# Tuning a minibinder against a DUF5753 protein

The binding surface on this DUF5753 domain-containing protein from Actinomadura spanned helices rich in charged side chains, neighboring strands, and loops presenting tyrosine and glycine. A 63-residue minibinder covered it with three helices. All structures were computer models, and effects on binding were predicted by scoring them, not measured.

Target sequence: MRPRYPTKQYLQYERGATNIEVYHGKTVPALLQTEAYMRALVADSDPKVDIATETEARLKRQEILAKDEPPYLWVLLDQEVLECHVGSPEVMAEQLAYLIEVGRLPRTAVRIVPRSAGRHPGHDGAIQILRVGSREVAYVGAQLGGRLIEGGDEIAALSIRFAQIGAVALSKDDSRSLIERTMRAYVDDRVA

Starting binder: DDDDDDYEYYLDLTREYYKKMIKAAEDGDDEKFDKLYKEFENTDFYDEFADEVYKRFFFLLLF

The predicted pose of the binder on its target:
Amino acid sequence: MRPRYPTKQYLQYERGATNIEVYHGKTVPALLQTEAYMRALVADSDPKVDIATETEARLKRQEILAKDEPPYLWVLLDQEVLECHVGSPEVMAEQLAYLIEVGRLPRTAVRIVPRSAGRHPGHDGAIQILRVGSREVAYVGAQLGGRLIEGGDEIAALSIRFAQIGAVALSKDDSRSLIERTMRAYVDDRVA
Amino acid sequence: DDDDDDYEYYLDLTREYYKKMIKAAEDGDDEKFDKLYKEFENTDFYDEFADEVYKRFFFLLLF
């Protein structure tokens, strides 16, 4: 039986994960957010939210990246993620600088799907796939909410979609260059 | 007016459950998480406000 709030199970898998694959089309994934970015994003989501509670939860999750053997982290982001304003230009510039930094880590890849790629399977929603040994789970989102997926056939289908998105993404190096150019635009305050 | 105040009161109580549950989940304290979840389920306001907690957890996991 699936609990209404799969949060405990998701976070257990995330803490133990050996491989994480994330596609986001609109916002930077929580594992890669700076504190300033996460605070701004959370504040925009609900005016009555306890920002400290939300940011503490996200910061705690990020501890998995500091482990002696962190998970492999494969990140695909639509170019729009870099360009959608969250907070101030300074917040965005810091966030993009962090994406560049984390993308240099030996077990992490951050790749951008350029606008020129056109339509791709990621437009159906975010994908998060976690592997813990021989076990896999996924979490997917839609406008009406998210779903924890534990079925092997559904996860295999999501893995194919992730690969299809990756097929139209820029290389790691070209992605870093695009992130750097976008970051400079925020620093120069020449967002057009 | 008074209905808005009652709504906010139960919303605040609901968000206290969310806060405690998220902290238990962060700590990996499965027993505490399950106890809080069961306690929330047994409140008179669960059916009306369970979706508010769902939305916050959904946002946490994907944003």

Each candidate introduced mutations into the best design so far and was compared with it.

## 1. Glu26Asp and Asp30Glu

Glu26Asp with Asp30Glu scored below the starting design. The shorter Asp26 still touched target Lys60 but lost the packing and backbone hydrogen bond to Ala57. Glu30 kept its target partners, Lys8 and Gln12. Reduced reach at position 26 was a plausible cause, though neither mutation was tested alone.

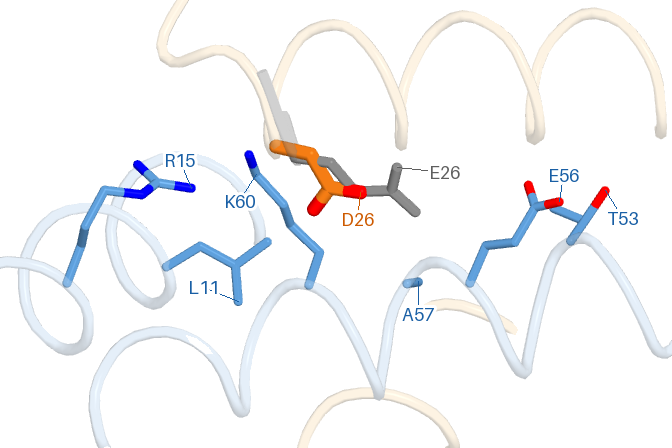
Glu26Asp near target Ala57 and Lys60, with the old side chain gray, the new one orange and target residues blue. Throughout, dashed lines are the polar contacts of just the one model drawn; some don't hold up in repeat predictions, and the text doesn't count them.

## 2. Asp51Ser and Phe58His

Predicted binding was weaker with Asp51Ser and Phe58His. Serine gave up the salt bridge to target Arg4. Histidine hydrogen-bonded to target Tyr139 and touched Gly141, but left Gly145 and Gly146, where phenylalanine had rested. Either loss could have mattered.

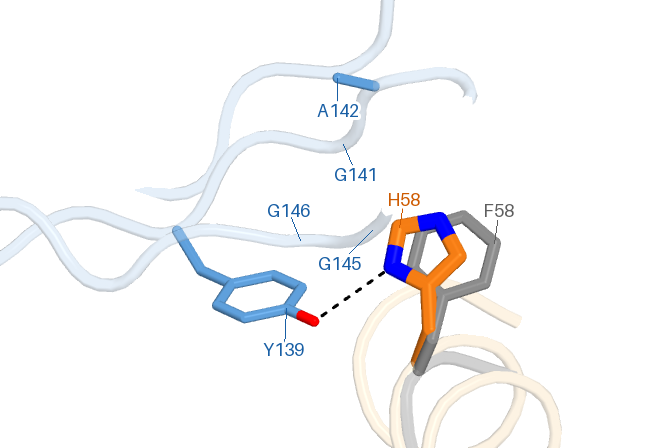
Phe58His beside target Tyr139, Gly141, Gly145 and Gly146.

## 3. Ala25Lys

Ala25Lys was far inferior by the score. Alanine had made a backbone hydrogen bond with target Arg15, and the candidate could not be placed reliably on the target. A long, charged side chain may not have fitted here.

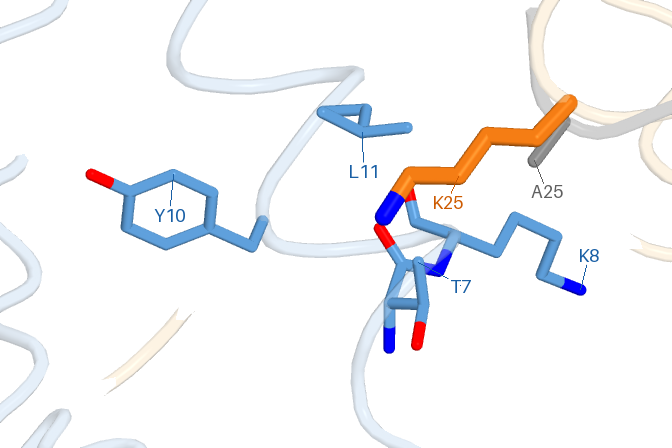
Ala25Lys overlaid on the earlier pose, near target Lys8 and Leu11.

## 4. Tyr37Arg

Tyr37Arg scored far below the starting design. Arginine still lay against target Tyr5 but lost tyrosine's hydrogen bond to the target's Arg4 backbone. Binder Phe40, Ala50 and Tyr54 also lost contacts, suggesting that the ring had helped organize this patch.

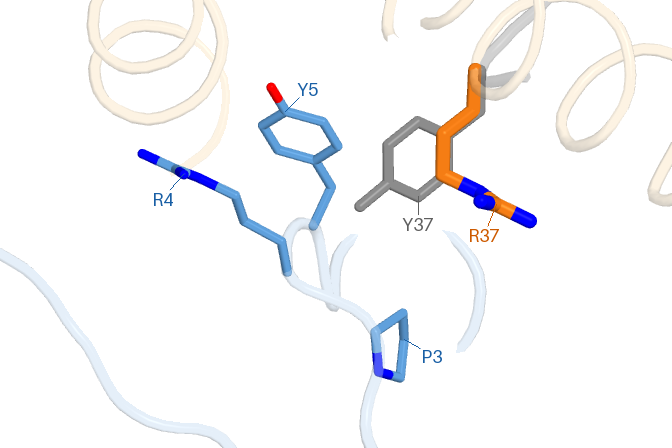
Tyr37Arg beside target Pro3, Arg4 and Tyr5.

## 5. Leu60Ile and Leu61Tyr

Together, Leu60Ile and Leu61Tyr made predicted binding much weaker. Leu60 had rested on target Arg58, while Leu61 nestled among target Thr7, Tyr10 and Tyr139. No dependable binding arrangement emerged. Isoleucine's branching near the backbone or tyrosine's bulk might have spoiled the fit.

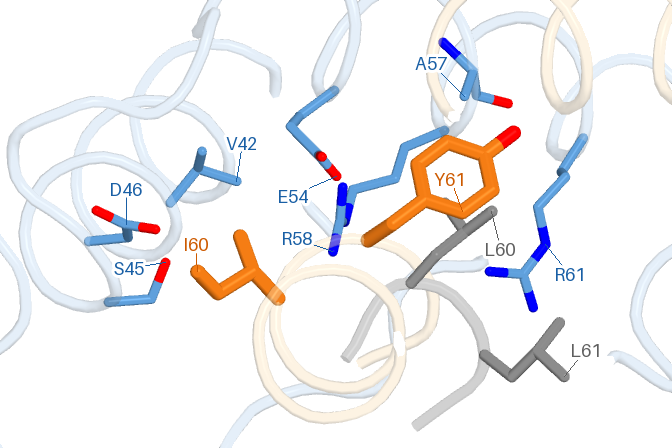
Leu60Ile and Leu61Tyr overlaid on the earlier pose, with target Ala57, Arg58 and Arg61.

## 6. Leu60Trp and Leu62Thr

The candidate carrying Leu60Trp and Leu62Thr scored far below the starting design. Tryptophan traded target Arg58 for packing against Thr7, Leu11, Ala57 and Arg61. Threonine only grazed target Gln128 and Tyr139, which leucine had covered. The small polar residue may have cost more than the large ring offered.

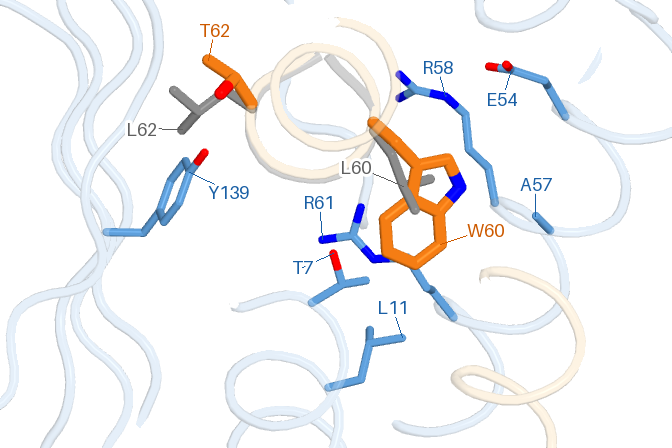
Leu60Trp and Leu62Thr with target Leu11, Arg61 and Tyr139.

## 7. Leu60Phe and Leu62Met

Leu60Phe with Leu62Met was superior by the score and became the best design so far. At the end of the binder's third helix, Phe60 kept target Arg58 and added packing against Leu11, Ala57 and Arg61. Flexible Met62 retained target Gln128 and Tyr139 while reaching Ala126 and Val140. Broader packing probably helped, although the credit belonged to the pair.

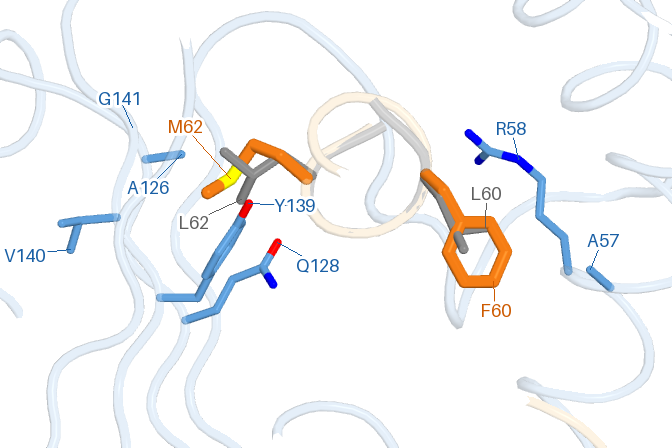
Leu60Phe and Leu62Met with target Ala57, Arg58, Gln128 and Tyr139.

## 8. Phe33Tyr

Phe33Tyr left the score essentially unchanged and was not kept. The ring stayed against target Lys8 and gained a hydrogen bond to the target's Tyr5 backbone, while binder Met21 lost contact with that tyrosine. The gains and losses may have cancelled.

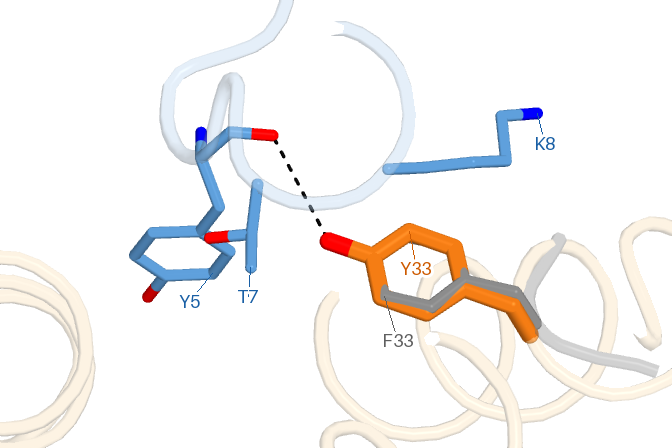
Phe33Tyr beside target Tyr5, Thr7 and Lys8.

## 9. Glu26Arg

Predicted binding was stronger with Glu26Arg, which was carried forward. Glutamate had touched target Leu11, Ala57, Lys60 and Arg61 without forming a salt bridge. Arginine kept Ala57 and Lys60 and paired with target Glu56. That charge pairing, perhaps helped by a new bridge from binder Asp12 to target Lys48, apparently outweighed losses nearby.

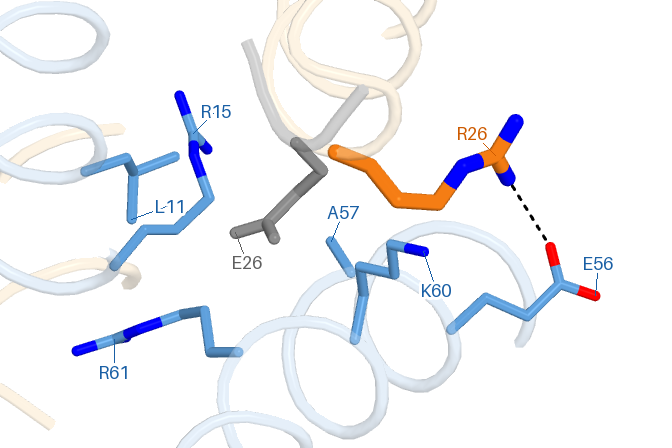
Glu26Arg near target Glu56, Ala57 and Lys60.

## 10. Leu61Val

Leu61Val scored below the best design so far. Valine touched the same target residues, Thr7, Tyr10 and Tyr139, but its backbone hydrogen bond switched from target Gln128 to Arg61. The shorter side chain may have seated the helix end less favorably.

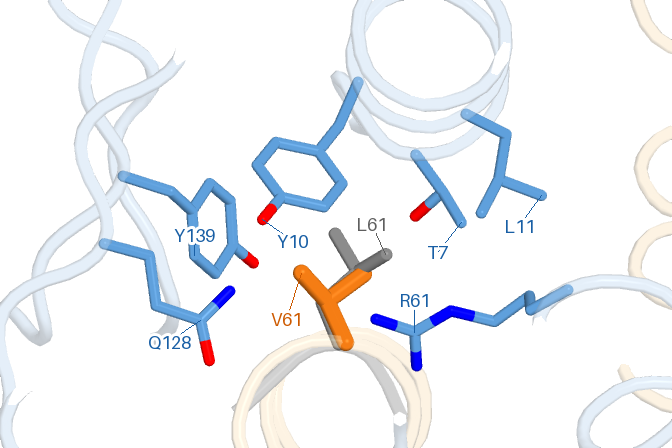
Leu61Val among target Thr7, Tyr10, Arg61, Gln128 and Tyr139.

## 11. Arg15Tyr and Leu61Lys

Combining Arg15Tyr and Leu61Lys gave much weaker predicted binding, and the binder's placement was uncertain. Tyrosine removed the charge that had paired with target Asp46, while lysine put a charge where leucine had met target Tyr10 and Tyr139. Either could have been disruptive.

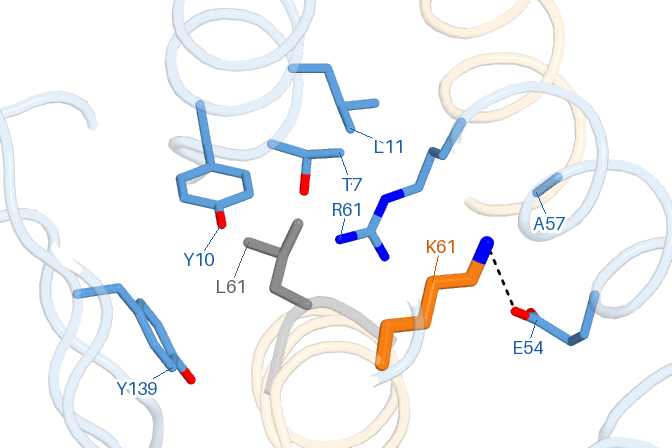
Leu61Lys with target Thr7, Tyr10 and Tyr139.

## 12. Gly28Asp and Phe40Trp

Gly28Asp plus Phe40Trp was inferior by the score. In a binder loop, Asp28 formed a salt bridge with target Arg15, which glycine had only brushed. However, Trp40 lost phenylalanine's contact with target Tyr5, and binder Met21 and Ala50 lost theirs too. Disturbing that cluster probably outweighed the new bridge.

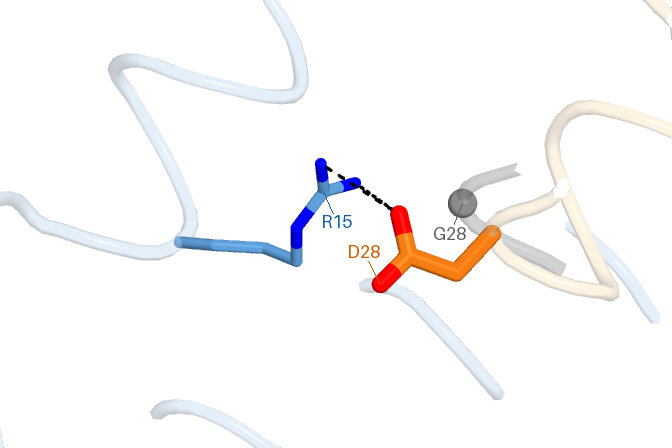
Gly28Asp beside target Arg15.

## 13. Arg26Glu and Phe63Leu

With Arg26Glu and Phe63Leu, the candidate scored far below the best design so far. Restoring glutamate undid a favorable mutation and removed the bridge to target Glu56. Leu63 kept the backbone hydrogen bonds to target Gln33 and Arg58 but lost the ring's contact with Thr27, possibly adding to the cost.

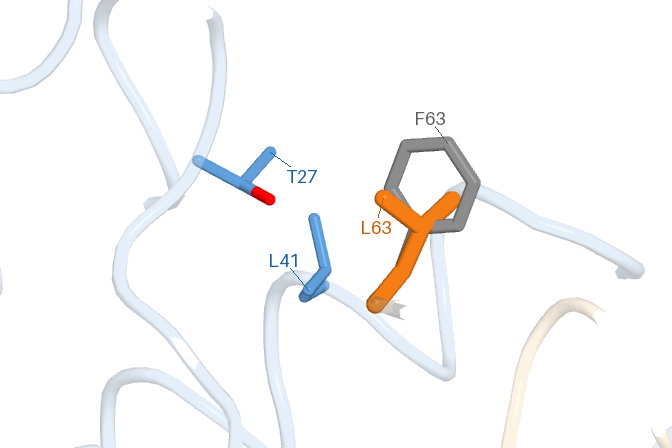
Phe63Leu near target Thr27 and Leu41.

## 14. Leu61Glu and Phe63Tyr

Leu61Glu and Phe63Tyr weakened predicted binding. Tyr63 preserved phenylalanine's contacts. Glu61 gained hydrogen bonds to target Thr7 and Tyr139 but no longer touched Tyr10. Those bonds may not have repaid the cost of drawing a charged group out of water.

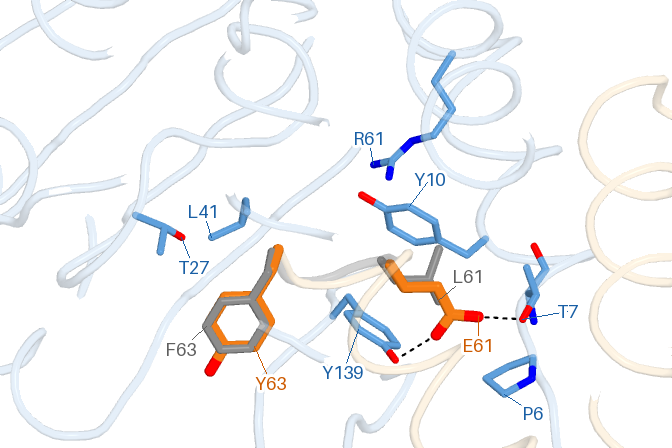
Leu61Glu and Phe63Tyr with target Thr7, Tyr10, Thr27 and Tyr139.

## 15. Phe33Tyr and Met62Leu

Pairing Phe33Tyr with Met62Leu proved far inferior by the score, with no trustworthy model of the complex. Phe33 had touched target Thr7 and Lys8, and Met62 had spanned target Ala126, Gln128, Tyr139 and Val140. Both replacements had been tolerated in earlier designs, so the contacts did not explain so large a drop.

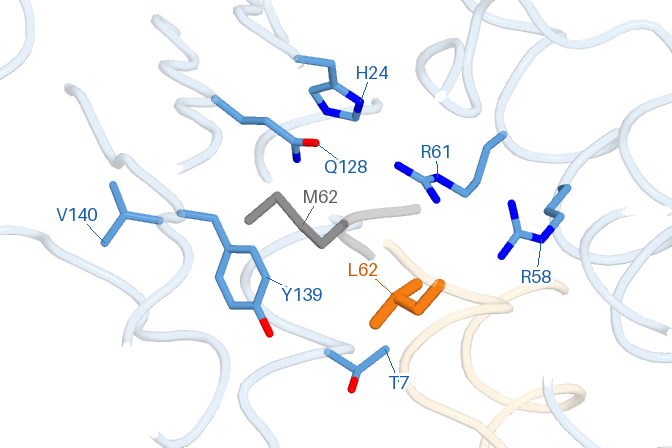
Met62Leu overlaid on the earlier pose, near target His24, Gln128, Tyr139 and Val140.

## 16. Tyr18Asp and Phe58Ser

Predicted binding was far weaker after Tyr18Asp and Phe58Ser, and the binder's position was unresolved. Tyr18 had packed against and hydrogen-bonded to target Glu54, which aspartate might repel. Serine was probably too small to replace Phe58 across target Tyr139 and the nearby glycines.

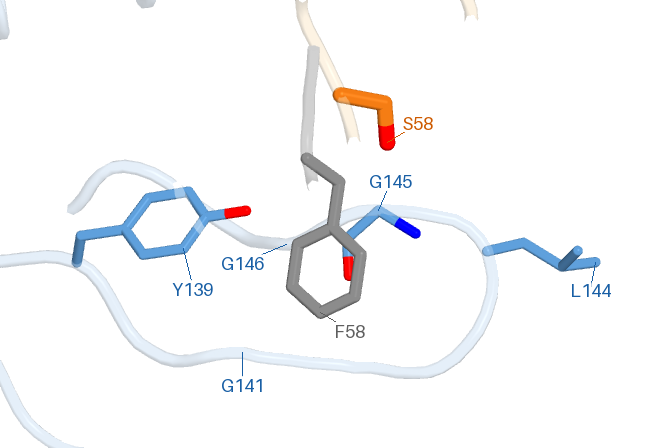
Phe58Ser with target Tyr139, Gly141, Gly145 and Gly146.

## 17. Asp30Pro

Asp30Pro scored far below the best design so far and yielded no reliable placement. In the binder's second helix, aspartate had touched target Lys8 and hydrogen-bonded to Gln12. Proline's side chain could not supply that bond, and its rigid ring may have altered the backbone.

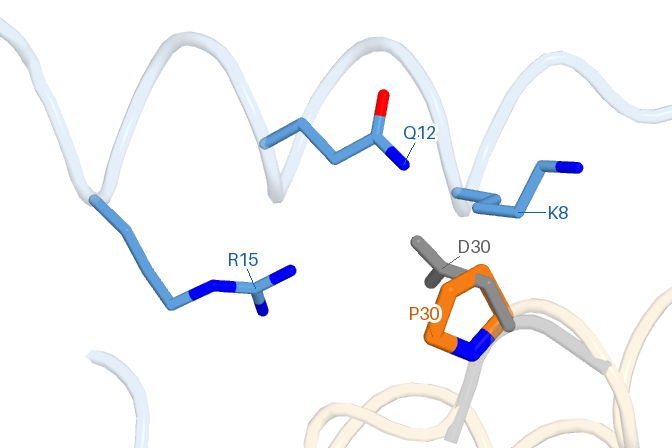
Asp30Pro overlaid on the earlier pose, near target Lys8, Gln12 and Arg15.

## What this target wants from a binder

The best design overall came from candidate 9 and carried Glu26Arg, Leu60Phe and Leu62Met. It scored above the start, and its interface was predicted with confidence.

Final binder: DDDDDDYEYYLDLTREYYKKMIKAARDGDDEKFDKLYKEFENTDFYDEFADEVYKRFFFFLMF

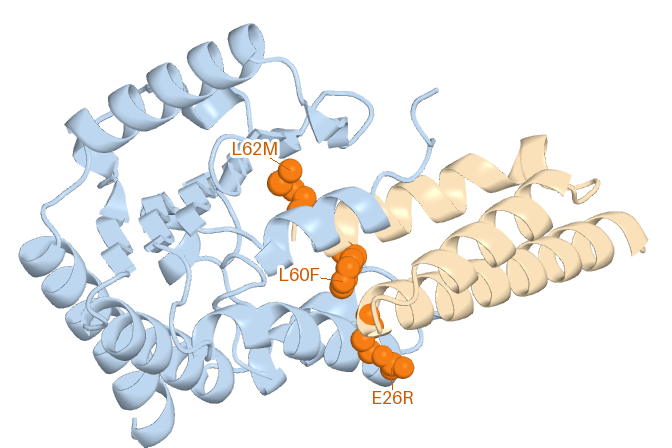
The final complex, with the target pale blue, the binder pale orange, and the Glu26Arg, Leu60Phe and Leu62Met side chains as orange spheres.

The predictions favored a hydrophobic end on the binder: Phe58 over the target's glycine-rich patch, Phe60 against its helices, Leu61 by its Tyr10 and Tyr139, Met62 along its strands, and a ring at position 63 against its Thr27. Phe60 and Met62 were supported as a pair, and every candidate that replaced Leu61 scored lower.

Elsewhere, the preferred design held binder Tyr37 and Phe40 around target Tyr5, and binder Tyr18 against target Glu54. Arginine at position 26, reaching target Glu56, was the only mutation to help on its own. Binder Arg15 and Asp51 kept their salt bridges to target Asp46 and Arg4, though neither was tested alone.

The predictions argued most directly against lysine at binder position 25, proline at 30, arginine at 37 and valine at 61. They also disfavored candidates that gained a hydrogen bond or salt bridge while giving up packing around the target's tyrosines or glycines.